The target is a DUF1737 domain-containing protein from Pontibacter, possibly just one domain of it.

Target sequence: MIQAIEYDVLQYTDLQVLVSAVKTYMRNGWVPKGEVEQHKNGFSQEMERHPVTAAERKKQQSRQKSWVPWPKI

Starting nanobody, numbered sequentially along the chain: QVQLVESGGGLVQAGGSLRLSCAASGAPVSLLRNTWFRQAPGKEREFVAAVRPDGSTTTYLPSVKGRFTISRDNAKNTVYLQMSSLKPEDTAVYYCGGATLPGGSADEIKEYWGQGTQVTVSS

Structure prediction before any mutation:
Amino acid sequence: MIQAIEYDVLQYTDLQVLVSAVKTYMRNGWVPKGEVEQHKNGFSQEMERHPVTAAERKKQQSRQKSWVPWPKI
Amino acid sequence: QVQLVESGGGLVQAGGSLRLSCAASGAPVSLLRNTWFRQAPGKEREFVAAVRPDGSTTTYLPSVKGRFTISRDNAKNTVYLQMSSLKPEDTAVYYCGGATLPGGSADEIKEYWGQGTQVTVSS
């Protein structure tokens, strides 16, 4: 069975907590969609995950190592 | 109002097992994203595991995948973290968190945390 595209939104009041969660999600095959959004009392990041091969997961892991919340602020 | 209370921590030998519990009140756990984080002394908080409100998706820290299992019992309104094959590097205070999924009009995040429960793994 081919898995459908999955969506999730991570949200936390503490940026370091959000960053830890995003990096862990990426190690589980999730990819950040867009930049981190700032709210009055915290931060959120949209995430999506596609069915992938082992080669595609390897590429995603490389992208996780370079990910930052705001590449240009 | 939502409250989360962790229990089940303690001292255990390496290779041992523990089950942490996070009892919720003020909202059903099935309406929350349930998360476990941990924090060792002098380190930043680290995401450990999460499960979506509908129970369909679990996400784990790679270093604990295969050893820890997040689950919940909606009838008891409780979230669990079953830990096995424990290692000294798993020593930390473990925090249970809950958050509503986004979908409201408010620009405020609804997030709830417990007080933490200490897990100590001796070698």
């Amino acid at each position: 069975m081919i898995q459908a595209i999955e969506y999730d939104v991570l949200q936390y009041t503490d940026l370091q907590v959000l960053v830890s969660a995003v990096k862990t999600y990426m190690r589980n095959g999730w990819v950040p969609k867009g930049e981190v959004e700032q709210h009055k009392n915290g931060f959120s990041q949209e995430m999506e995950r596609h069915p992938v091969t082992a080669a595609e997961r390897k590429k995603q892991q490389s992208r996780q190592k370079s990910w930052v919340p705001w590449p240009k602020i | 109002q939502v409250q989360l209370v962790e229990s089940g921590g303690g001292l255990v030998q390496a290779g041992g097992s523990l089950r942490l519990s996070c009892a919720a009140s003020g909202a059903p756990v099935s309406l929350l994203r349930n998360t476990w984080f941990r924090q060792a002394p002098g380190k930043e908080r680290e995401f450990v595991a999460a499960v979506r409100p509908d129970g369909s998706t679990t996400t784990y820290l790679p270093s604990v995948k295969g050893r820890f299992t997040i689950s919940r019992d909606n009838a008891k309104n409780t979230v669990y973290l079953q830990m096995s094959s424990l290692k000294p590097e798993d020593t930390a205070v473990y925090y249970c968190g809950g958050a509503t999924l986004p979908g409201g009009s408010a620009d405020e995040i609804k997030e709830y945390w417990g007080q933490g429960t200490q897990v100590t793994v001796s070698s």

All structures and binding outcomes here are computed predictions, not measurements.

The first mutant changes two residues in the binder's CDR3, P to W at position 102 and E to M at position 111. By the model's reckoning, it binds far more weakly than the starting sequence, our working design. P102 originally packs against target V9 and Q11, while E111 lies against target Y12 and hydrogen-bonds to T13. The mutant cannot be placed reliably, so its contacts are unknown and neither mutation can be singled out.

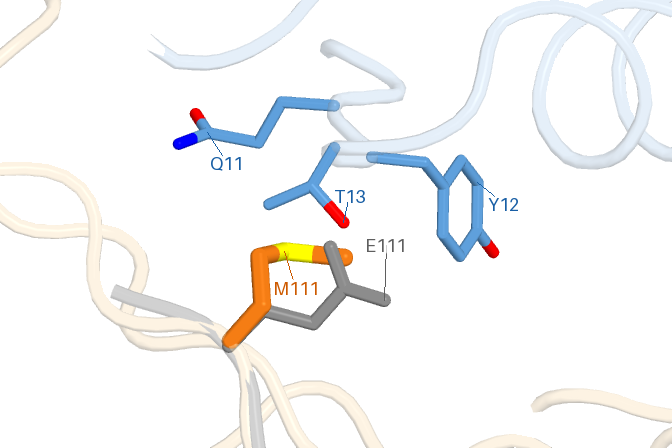
E to M at 111, overlaid on the earlier pose near target Q11, Y12 and T13, with the old side chain gray, the new one orange and target residues blue. Throughout, dashed lines are the polar contacts of just the one model drawn; the text counts only contacts that most of the models share.

Next come T to N at position 35, in CDR1, and A to P at position 50, in CDR2. This mutant is predicted to lower affinity, and its placement is uncertain. T35 only grazes target Y12 and A50 has no steady partner, so contacts explain little. Proline restricts the backbone and removes its amide hydrogen, which might disturb the binder's own fold.

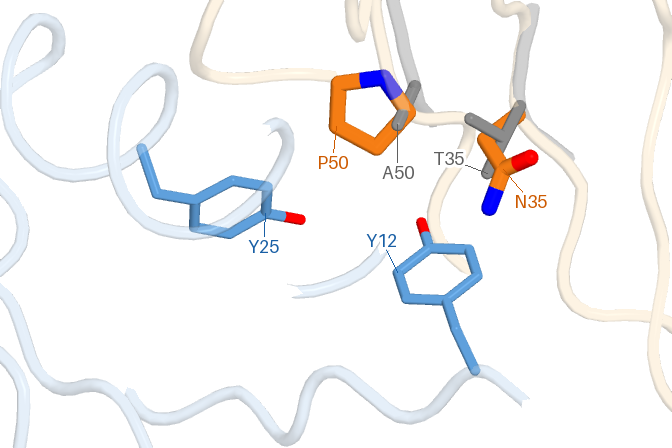
T to N at 35 and A to P at 50, overlaid on the earlier pose with target Y12 and Y25.

When you put in R to N at position 52 (CDR2) and L to V at position 101 (CDR3), predicted affinity falls. Binder R52 forms a salt bridge with target D8 and a hydrogen bond to the backbone of Y7, whereas L101 makes no lasting contact. Short, neutral asparagine cannot form that salt bridge. This may contribute, but there are two mutations and no dependable structure to examine.

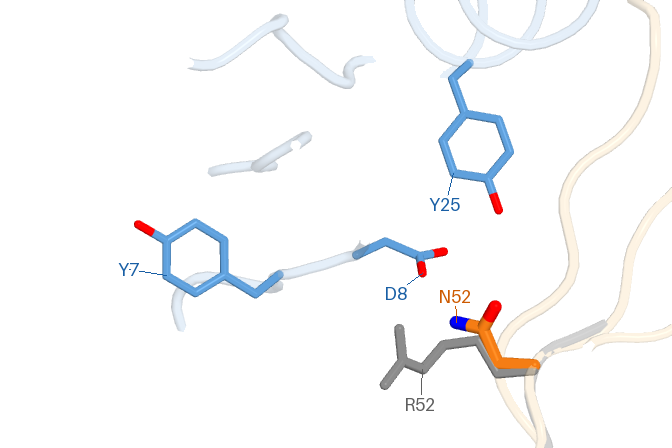
R to N at 52, overlaid on the earlier pose with target Y7, D8 and Y25.

Now take K to S at position 110, in CDR3. The model says this greatly weakens the interface and leaves the binding arrangement unresolved. K110 has no regular contact with the target, so the contacts do not explain the loss. A residue can evidently matter to the prediction without a partner across the interface.

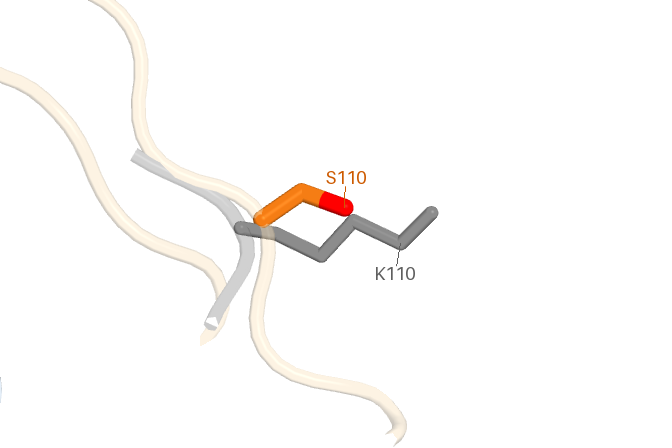
K to S at 110, overlaid on the earlier pose, with no target residue near enough to draw.

With P to I at position 102, the modelled interface is likely far worse than the working design's. Isoleucine is hydrophobic and could in principle cover target V9 and Q11 as proline does, yet no convincing complex emerges. Proline also fixes a backbone angle, so it may be holding CDR3 in shape.

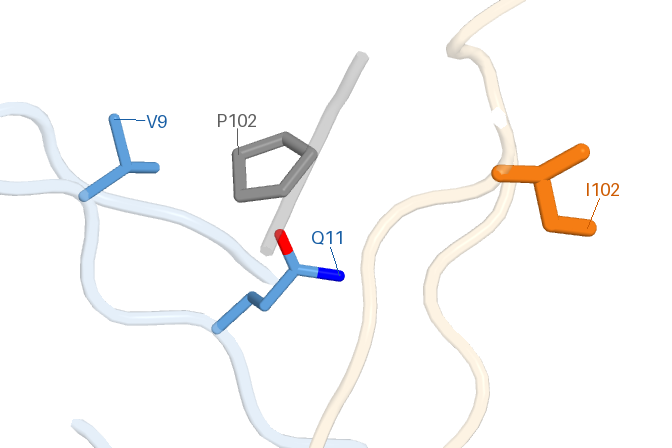
P to I at 102, overlaid on the earlier pose beside target V9 and Q11.

Consider I to S at position 109, also in CDR3. The model rates this mutant a weaker binder and cannot settle where it sits. I109 packs against target Q11, H39, G42 and F43, and its backbone hydrogen-bonds to N41. Serine keeps the backbone groups but is small and polar, so it probably leaves this patch underfilled.

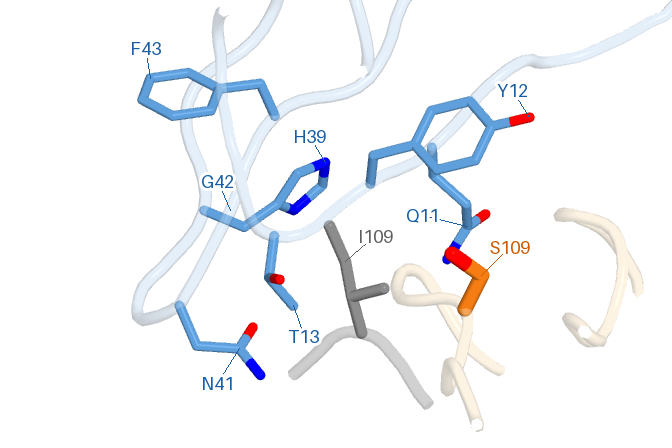
I to S at 109, overlaid on the earlier pose among target Q11, H39, N41, G42 and F43.

The mutation E to K at position 111 is predicted to be strongly affinity-lowering. The binder's glutamate hydrogen-bonds to both the side chain and backbone of target T13, and packs on Y12. Lysine reverses the charge and cannot accept hydrogen bonds with its side chain. It plausibly gives up the hold on T13 without compensation, though the new contacts cannot be determined.

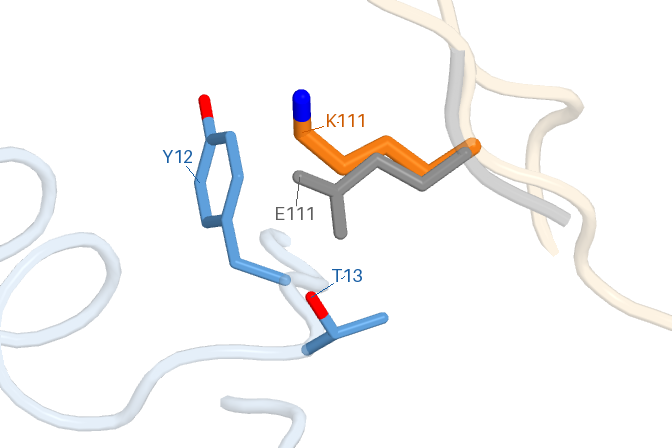
E to K at 111, overlaid on the earlier pose beside target Y12 and T13.

Put E to I at position 111, and predicted affinity drops steeply, with no trustworthy placement. Isoleucine's side chain is uncharged and makes no hydrogen bonds, so the positive charge of lysine is not the only way to lose here. A branched aliphatic group seems a poor exchange for glutamate's contacts with target Y12 and T13.

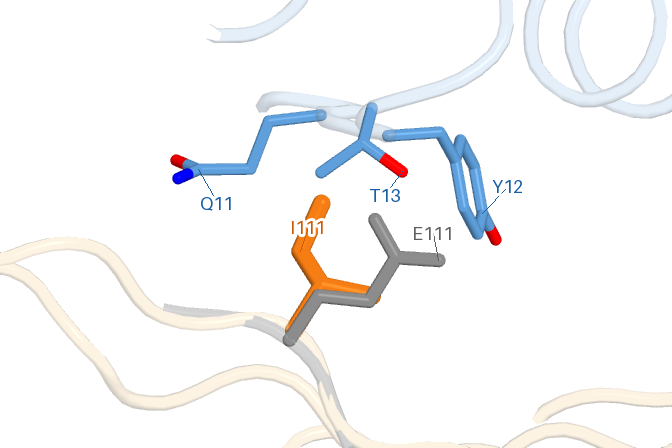
E to I at 111, overlaid on the earlier pose with target Q11, Y12 and T13.

The next mutant pairs T to S at position 57, in CDR2, with I to E at position 109. According to the model, the interface weakens and its geometry becomes uncertain. T57 hydrogen-bonds to target E6, and serine retains a hydroxyl that could do so. Glutamate brings a charge to where isoleucine packs against target H39 and F43. That looks the likelier cause, given the serine result at 109, but it is not isolated.

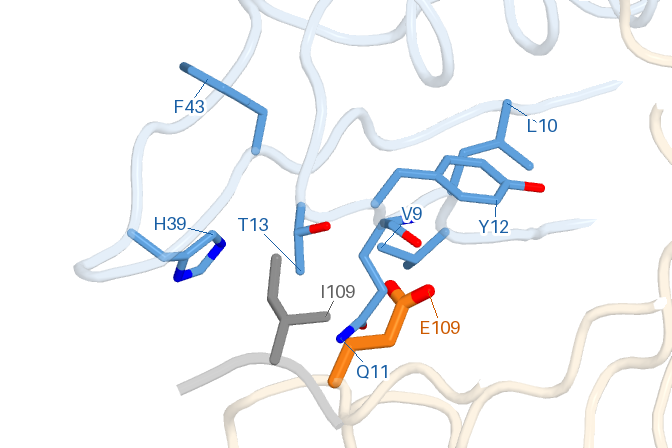
I to E at 109, overlaid on the earlier pose with target residues including Q11, H39 and F43.

For T to L at position 59, in CDR2, the predicted interface is likely much poorer than the working design's. T59 rests against Y25 and N28 on the target's helix. Leucine is larger and lacks the hydroxyl, so it may crowd a site suited to a compact residue. The mutant's structure is too uncertain to confirm this.

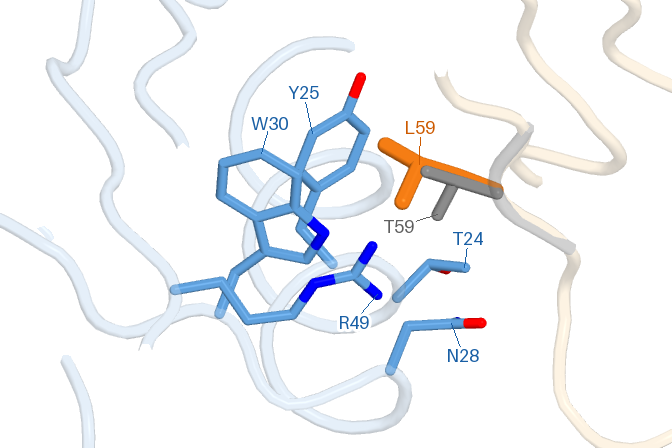
T to L at 59, overlaid on the earlier pose near target T24, Y25, N28 and W30.

Now combine I to S at position 109 with E to S at position 111. By the model's estimate, this is a far weaker binder, with no clear docking site. Two short side chains replace those that cover target Q11 to T13 and the region around H39. The loss exceeds that from serine at 109 alone, suggesting that shortening 111 adds a cost.

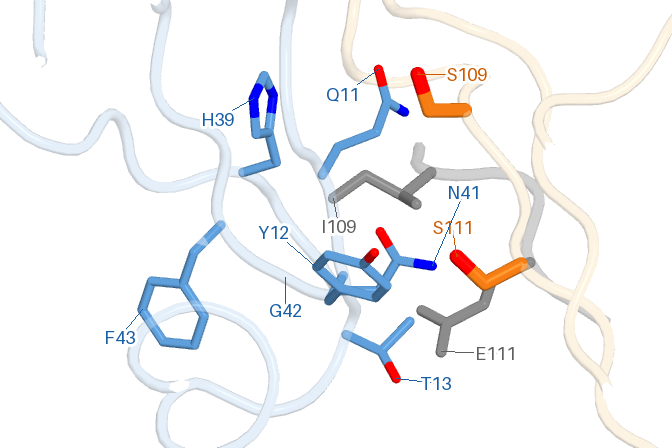
I to S at 109 and E to S at 111, overlaid on the earlier pose with target Q11, Y12, T13, H39 and F43.

The mutant with P to Y at position 102 comes out as sharply affinity-lowering in the prediction. No reliable contacts can be assigned in place of proline's packing on target V9 and Q11. Tyrosine and isoleucine differ in shape and polarity, yet each fares badly alone, which points to proline's compactness or rigidity.

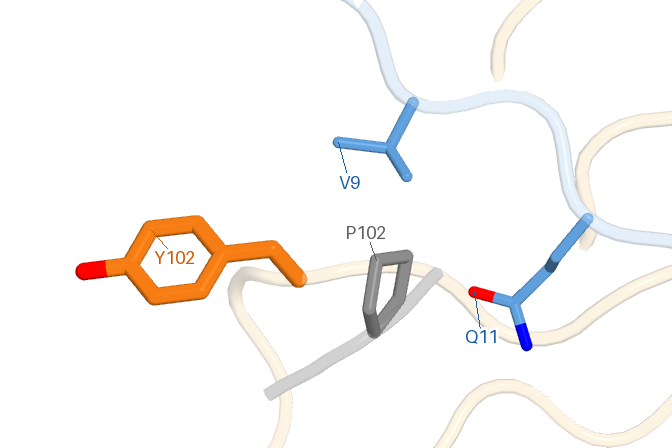
P to Y at 102, overlaid on the earlier pose beside target V9 and Q11.

When you introduce R to N at position 52 and P to L at position 53, both in CDR2, predicted affinity roughly holds. N52 loses the salt bridge and hydrogen bond, and only brushes target D8, Y25 and W30. However, L53 packs on target Y7 and makes a backbone hydrogen bond to D8, where proline had no steady contact. In CDR3, binder T100 gains a hydrogen bond to target Q11 and E108 packs on K40, while D107 loses target H39 and I109 loses F43. The gains may offset the losses, so R52 appears replaceable in this setting. The starting sequence remains the working design.

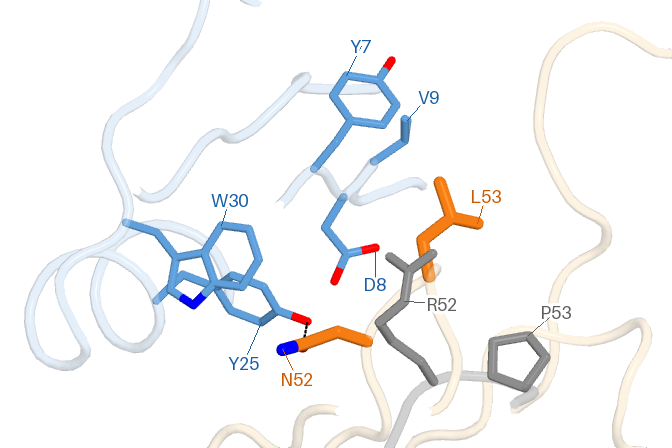
R to N at 52 and P to L at 53, with target Y7, D8, V9, Y25 and W30.

Next are N to M at position 34, in CDR1, and A to D at position 99, in CDR3. The model says they greatly strengthen the interface. Position 34 makes no steady target contact before or after, and D99 just reaches target Q11, which alanine did not engage. Other contacts shift: binder T100 gains a backbone hydrogen bond to Q11, R33 packs on target L10, and I109 on Y12. Meanwhile R33 loses its hydrogen bond to target Y25, D107 its packing on H39, and E111 its packing on Y12. The pair may seat the loops better along the target strand, but neither mutation can take the credit alone. Both are carried forward as the new working design.

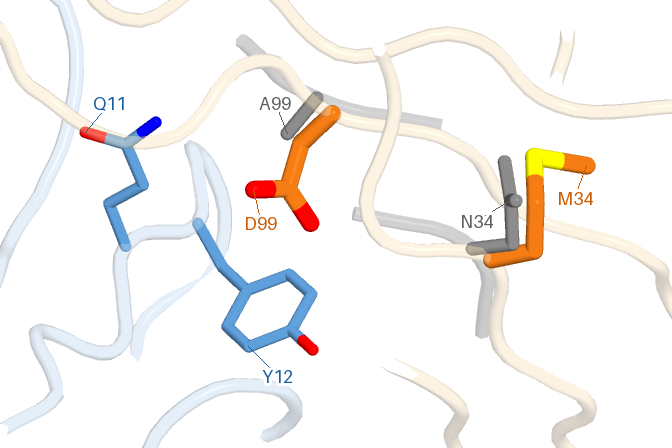
A to D at 99 and N to M at 34, with target Q11 and Y12.

On this background, try T to Y at position 59. The computed interface is likely far worse than the working design's, and the complex is poorly defined. As with leucine, a bulkier residue replaces the threonine lying against target Y25 and N28. Tyrosine has a hydroxyl, so size or shape is the more plausible shared problem.

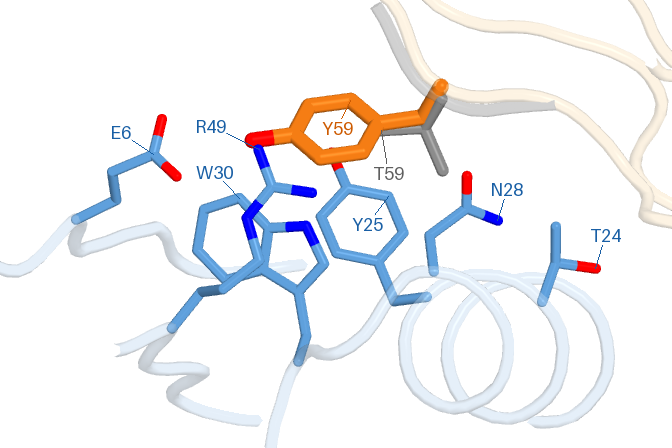
T to Y at 59, overlaid on the earlier pose near target T24, Y25, N28 and W30.

Now take E to G at position 108, in CDR3. The model judges it a much weaker binder and finds no firm placement. E108 packs against N41 in a target loop, next to the positively charged K40. Glycine removes the side chain and its charge and makes the backbone more flexible, any of which could matter.

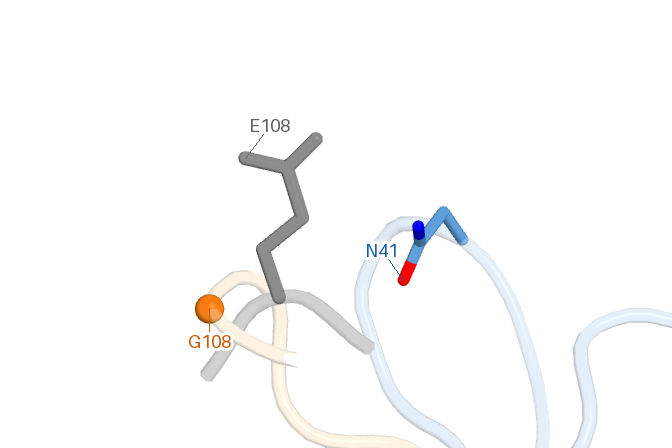
E to G at 108, overlaid on the earlier pose beside target N41.

The mutation E to Y at position 111 is predicted to be affinity-enhancing. Glutamate's contacts with target T13 disappear, and the new tyrosine packs against target Y12, which binder W113 no longer covers. A broad aromatic ring may repay the lost hydrogen bonds in a way that lysine, isoleucine, methionine and serine do not. Those were tried before positions 34 and 99 changed, however, and the last two only in pairs. This mutation is kept.

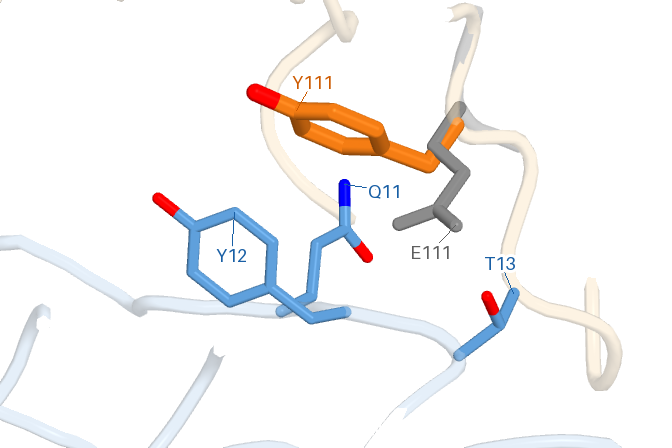
E to Y at 111, with target Q11, Y12 and T13.

The best design overall therefore carries M34, D99 and Y111. It is predicted to bind far better than the start, with moderate confidence in the interface.

Final sequence: QVQLVESGGGLVQAGGSLRLSCAASGAPVSLLRMTWFRQAPGKEREFVAAVRPDGSTTTYLPSVKGRFTISRDNAKNTVYLQMSSLKPEDTAVYYCGGDTLPGGSADEIKYYWGQGTQVTVSS

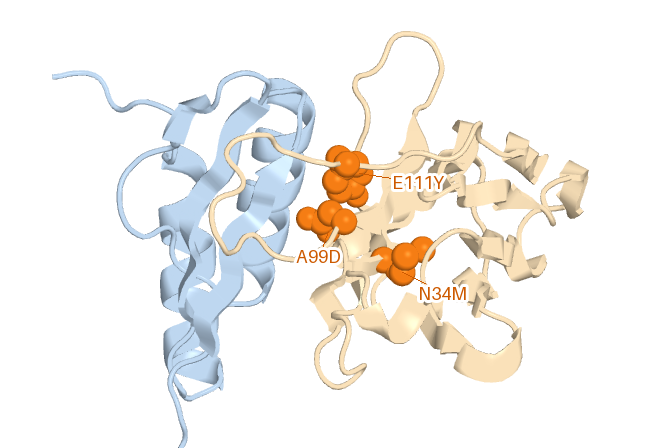
The whole final complex, with the target pale blue, the binder pale orange and the side chains that differ from the start as orange spheres.

The predictions favor a binder that follows the target strand from Y7 to Y12. Binder R33 and R52 supply positive charges for target D8, although N52 is tolerated alongside L53. Target Q11 takes hydrogen bonds from D99 and the T100 backbone in the final model, and D99 is best kept with M34. Target Y12 appears to suit an aromatic partner at 111. In CDR3, the predictions also favor proline at 102, a hydrophobic side chain at 109, and glutamate at 108, which ends up in a salt bridge with target K40.

Against the target's helix, they favor compact threonine at 59. Binder framework residues F37, F47 and W113 add aromatic packing there, and E44, R45 and Y60 add hydrogen bonds, though none of these was varied. The predictions argue against bulk at 59 or 102, small polar or charged residues at 109, glycine at 108, and lysine or isoleucine at 111. They also favor keeping K110, even though it has no steady contact with the target.